Nanobody variants against a Saccharolobus solfataricus Cdc45 homolog

Target, the cell division control protein 45 homolog: MVKRNSKEIVMEVFLGEPNNQEIREVVRNVYSKDNLCLSAYYSIEPILFSFIISKNTKNSFTLSFIPEECETQIRLDANGKWIIDNKKKYFLGQNSFCSYLPITAEDVLPIVSCIITSTILDRRSLSEWELETIREMEKFDMTIEKNLKIPAYKTLPAFLSLMFSLDPYIPGISGNRENAISLIREVNASEISKLEDLNESQLNTLLFRIISTIVKENPKFTRDDIITDRFFYLDYDILELAFSLIYSFDTIGSNEILQFVLSSSYAEALISRFRQTLSKGFSINSIENKQSYYIVETSNLTSPLLAQIILLQLQKIRRDKMIVIRDNDRLFTSRFFIPSVKKEGLIKIDDRVKNLIGI

Starting nanobody (VHH): EVQLVESGGGLVKPGGSLRLSCAASGFTFSSYAMLWFRQAPGKEREFVSAIYSGGSTTYADSVKGRFTISRDNAKNSLYLQMNSLRAEDTAVYYCVTRTVETGDTINIYWGQGTLVTVSS

The site combines a target strand, S60 to S64, with helical surfaces around F51 to K55 and S254 to L262. Binder CDR3 runs along the strand, with D104, I106 and I108 pairing backbone to backbone with target F65, L63 and F61. Binder D104 also forms salt bridges with target R335 and K342, while framework residues F37, F47 and W110 cover target K55 and L262 between them. Numbering is sequential along each chain and follows no antibody scheme.

All structures and outcomes here are computed, with no experimental backing. Each variant is built on the best design so far, the incumbent, and compared with it.

1. The predicted effect of T58->K/I106->N on binding, judged against the starting design, is a reduction. Binder T58 only grazes target S263, whereas I106 lies against target F51, L63 and F65. The variant cannot be placed reliably, so its contacts are unknown. A polar amide in that hydrophobic patch is a plausible cause, but the two changes are not separated. Neither is kept.

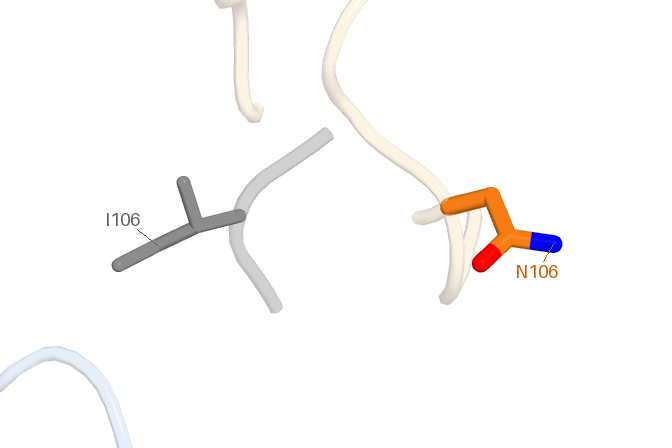
I106->N with the old binder laid onto the new pose and no target residue near enough to draw; close-ups show the old side chain gray, the new one orange and target residues blue. Only one of the repeated predictions is pictured each time, with dashes for its possible hydrogen bonds; some don't hold up in repeat predictions, and the text doesn't count them.

2. T102->D/N107->T may render the binder more potent than the incumbent, by prediction. In CDR3, T102 has no stable contact, while D102 brushes target K342. Binder T107 keeps the hydrogen bond that N107 makes to target T62. Charge attraction could help, as could threonine's preference for strand conformations, but neither change can be credited alone. Both carry forward.

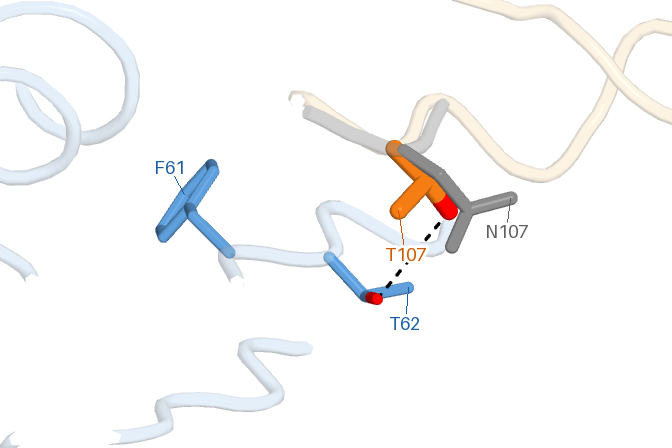
N107->T beside target F61 and T62.

3. The Y59->Q variant is predicted to engage the target about as strongly as the incumbent does. The CDR2 tyrosine only skims target S265, and glutamine finds no lasting partner. Some packing by binder L35 and I108 drops out without evident cost. Position 59 seems peripheral, and Y59 stays.

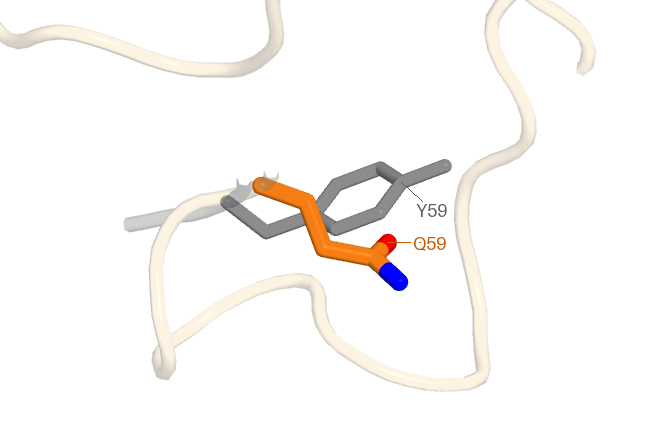
Y59->Q, with no target residue close enough to draw.

4. What is modeled here is R98->K, and it appears to leave binding essentially unaffected. At this CDR3 position, lysine preserves arginine's hydrogen bond to target N255 and its packing against L258, though not its packing against N255. One long cationic side chain apparently substitutes for the other, amid mixed gains and losses elsewhere. The incumbent stands.

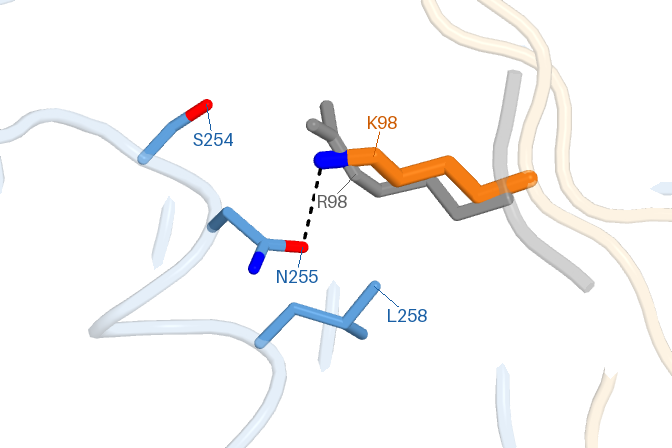
R98->K with target S254, N255 and L258.

5. The computed effect of R98->Y on binding is an improvement over the incumbent. Like arginine, tyrosine hydrogen-bonds to target N255 and rests against N255 and L258, so the contacts alone do not explain the gain. A rigid, neutral ring may cover this helical surface at less cost than flexible, charged arginine or lysine. Y98 is kept.

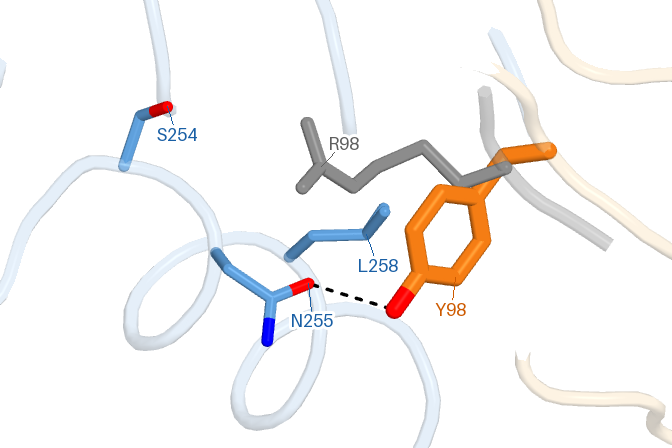
R98->Y with target S254, N255 and L258.

6. L35->W is expected to make the binder more potent than the incumbent. Leucine at this CDR1 position reaches only target L262; tryptophan also meets Q259 and hydrogen-bonds to S263. Elsewhere, binder I108 gains target L258, and binder F47 loses target L262. The indole probably suits this partly polar surface by offering both a broad face and a hydrogen-bond donor. W35 carries forward.

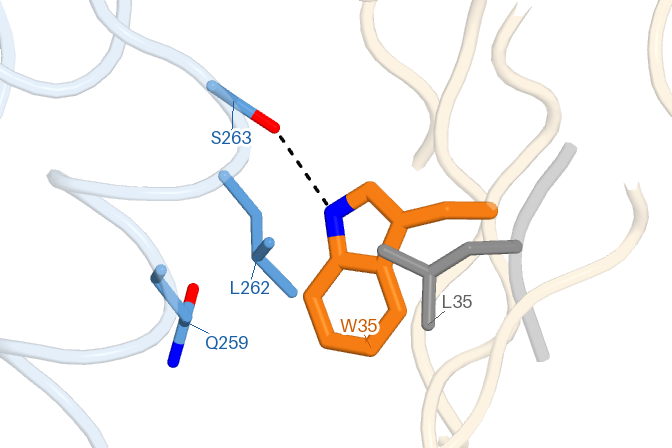
L35->W with target Q259, L262 and S263.

7. The I106->V variant engages the target less strongly than the incumbent in the prediction. Valine retains the backbone bond to target L63 and contact with F51, but no longer reaches F65. Binder F47 also loses its bond to target E106, and binder W110 its hold on target S54 and K55. Being a methylene smaller, valine likely underfills the hydrophobic patch. I106 stays.

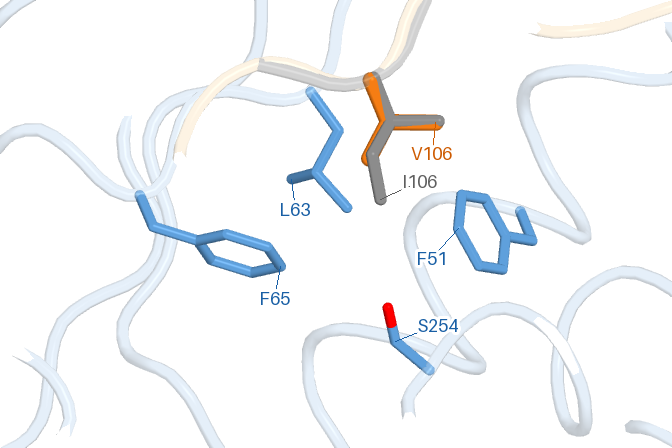
I106->V among target F51, L63, F65 and S254.

8. Modeling V100->H suggests that it impairs binding. Neither valine nor histidine holds a steady target contact from this CDR3 position, and binder E44 and R45 actually gain hydrogen bonds to the target. The contacts leave the decline unexplained, and the change is dropped.

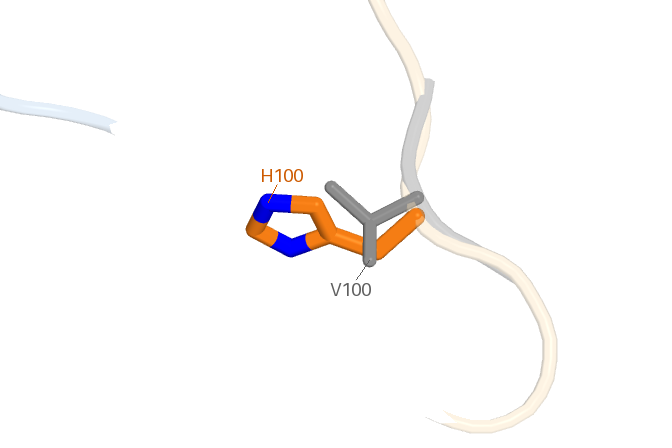
V100->H, with no target residue within drawing range.

9. The predicted effect of V100->R, judged against the incumbent, is a slight improvement in binding. Where valine has no partner, arginine hydrogen-bonds to target S254 and N255 and forms a salt bridge with E344. Its length seems to reach polar groups that valine and histidine miss, although the nearby positive charge of target R335 may limit the benefit. R100 is kept.

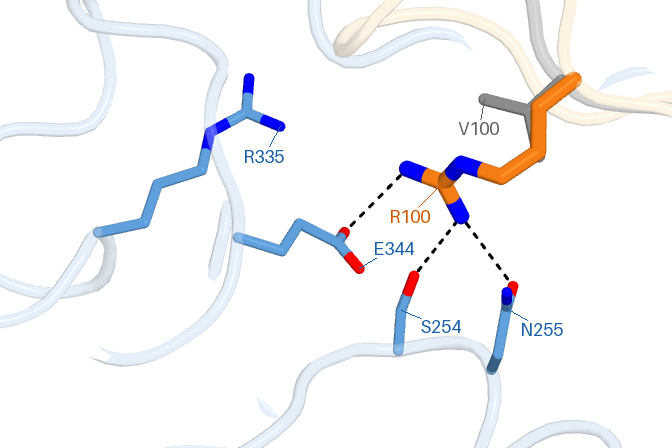
V100->R with target S254, N255, R335 and E344.

10. T105->D may leave the binder less potent than the incumbent, as computed. In CDR3, T105 lightly touches target T62, L63 and S64. Aspartate settles against S64 and hydrogen-bonds to it, but neighboring binder D104 loses its backbone bond to target F65 and its packing against I66. Binder W35 also loses target Q259. The disturbed backbone pairing may outweigh the new bond, and the change is discarded.

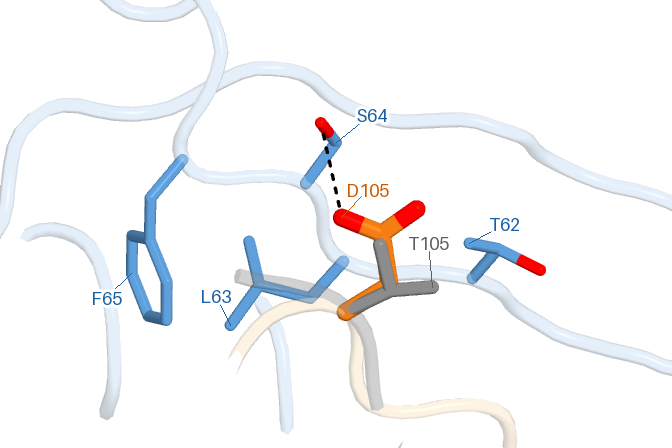
T105->D alongside target T62, L63, S64 and F65.

11. The T105->Y variant is predicted to bind about as strongly as the incumbent. Tyrosine replaces threonine's glancing contacts with packing across target S64, I66 and E69, plus a hydrogen bond to E69. Binder R45 and W110 gain contacts too, but W35 loses target Q259 and Y109 loses target S60. These shifts may cancel. The incumbent stands.

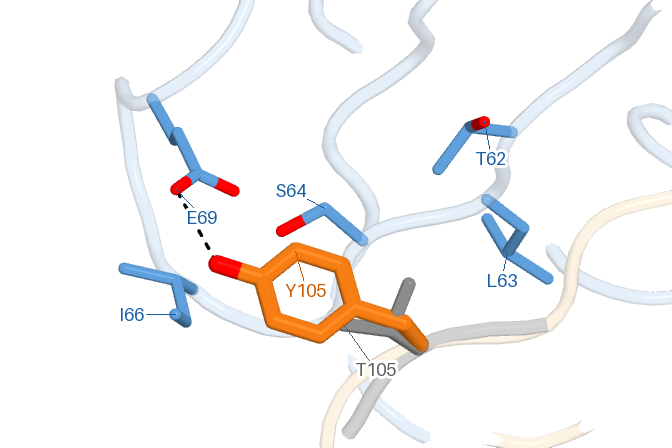
T105->Y alongside target T62, L63, S64, I66 and E69.

12. What is modeled in this case is T105->W, and it appears to enhance binding slightly. Tryptophan spreads over target T62, S64, I66 and E69, a surface that threonine hardly uses. Unlike tyrosine, it packs against T62 and makes no hydrogen bond to E69, which suggests that coverage matters more here than an added polar bond. W105 carries forward.

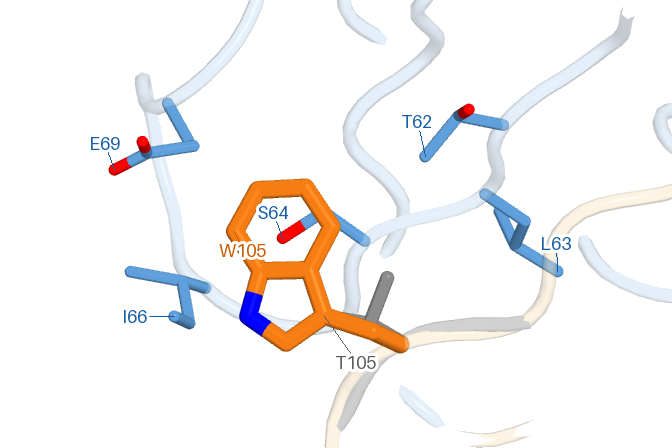
T105->W alongside target T62, L63, S64, I66 and E69.

13. The computed effect of D104->R on binding is roughly neutral. Reversing the charge removes the salt bridges to target R335 and K342, while the backbone bond to F65 and packing against I66 survive. Binder G103 gains a backbone bond to target K342. Either the salt bridges contribute little, or such adjustments compensate for them. D104 stays.

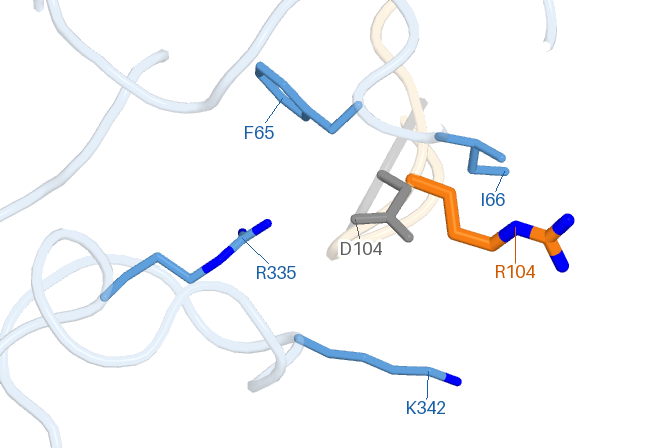
D104->R with target F65, I66, R335 and K342.

14. I106->L/T107->N is predicted to render the binder far less potent than the incumbent. Leucine keeps target F51 and the backbone bond to L63, but trades packing against L63 and F65 for L258. Binder N107 bonds to target T62 just as T107 does, while framework residues F37, R45 and F47 lose contacts. Leucine's different branching may fit the patch poorly, though the return to asparagine could share the blame. Neither change is kept.

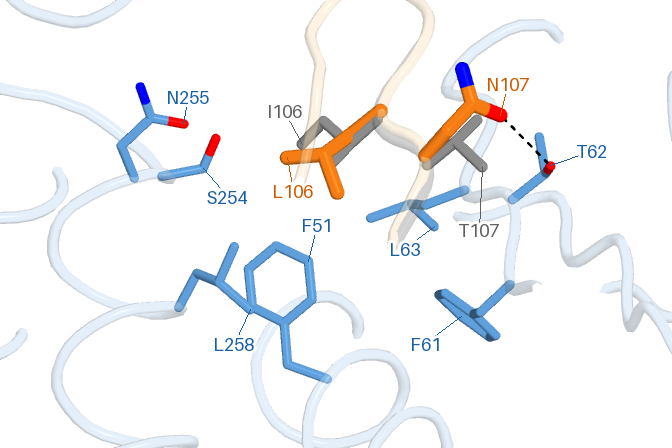
I106->L/T107->N with target F51, F61, T62, L63, S254, N255 and L258.

15. The D104->L variant is modeled as engaging the target about as strongly as the incumbent. Leucine gives up the salt bridges but retains the backbone bond to target F65 and packing against I66 and K342. Together with the arginine result, this suggests that backbone pairing and packing matter more than charge at this position. The incumbent is retained.

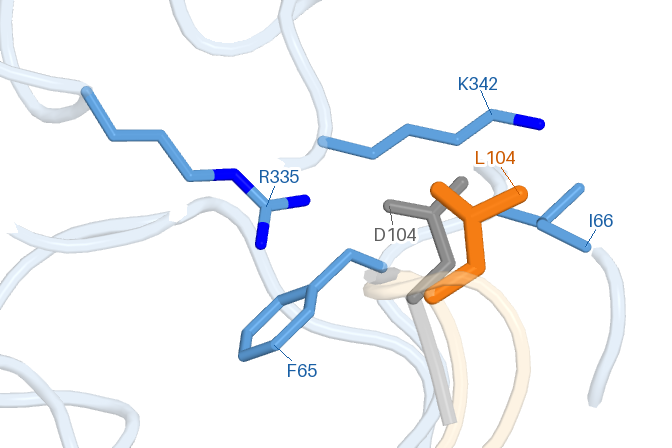
D104->L with target F65, I66, R335 and K342.

The best design overall is variant 12, which carries L35->W/R98->Y/V100->R/T102->D/T105->W/N107->T. It ranks far above the start in predicted binding, and its interface is modeled with confidence.

Final sequence: EVQLVESGGGLVKPGGSLRLSCAASGFTFSSYAMWWFRQAPGKEREFVSAIYSGGSTTYADSVKGRFTISRDNAKNSLYLQMNSLRAEDTAVYYCVTYTREDGDWITIYWGQGTLVTVSS

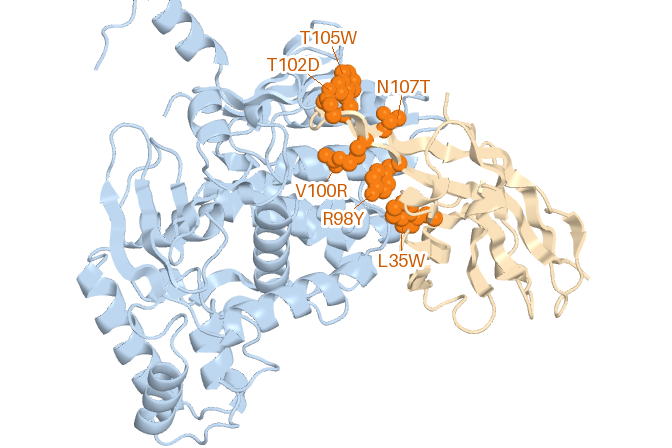
The whole final complex, with the target pale blue, the binder pale orange and side chains that differ from the start shown as orange spheres.

Against this target, the predictions favor a CDR3 that pairs its backbone with target F61, L63 and F65 and places I106 in the hydrophobic patch of target F51, L63 and F65. Binder I108 and framework residues F37, F47 and W110 add packing, though no variant tests them.

Around that core, the predictions favor large aromatics on the binder: W35 against target L262, Y98 against target N255 and L258, and, by a small margin, W105 across the strand. A long cationic side chain at binder position 100, reaching target E344, helps slightly. Binder D102 and T107 are supported only as a pair, while positions 59 and 104 tolerate the replacements tried.

The predictions argue against histidine at 100, aspartate at 105 and, above all, replacing I106. Every variant that alters it fares worse, although only the valine variant isolates that position.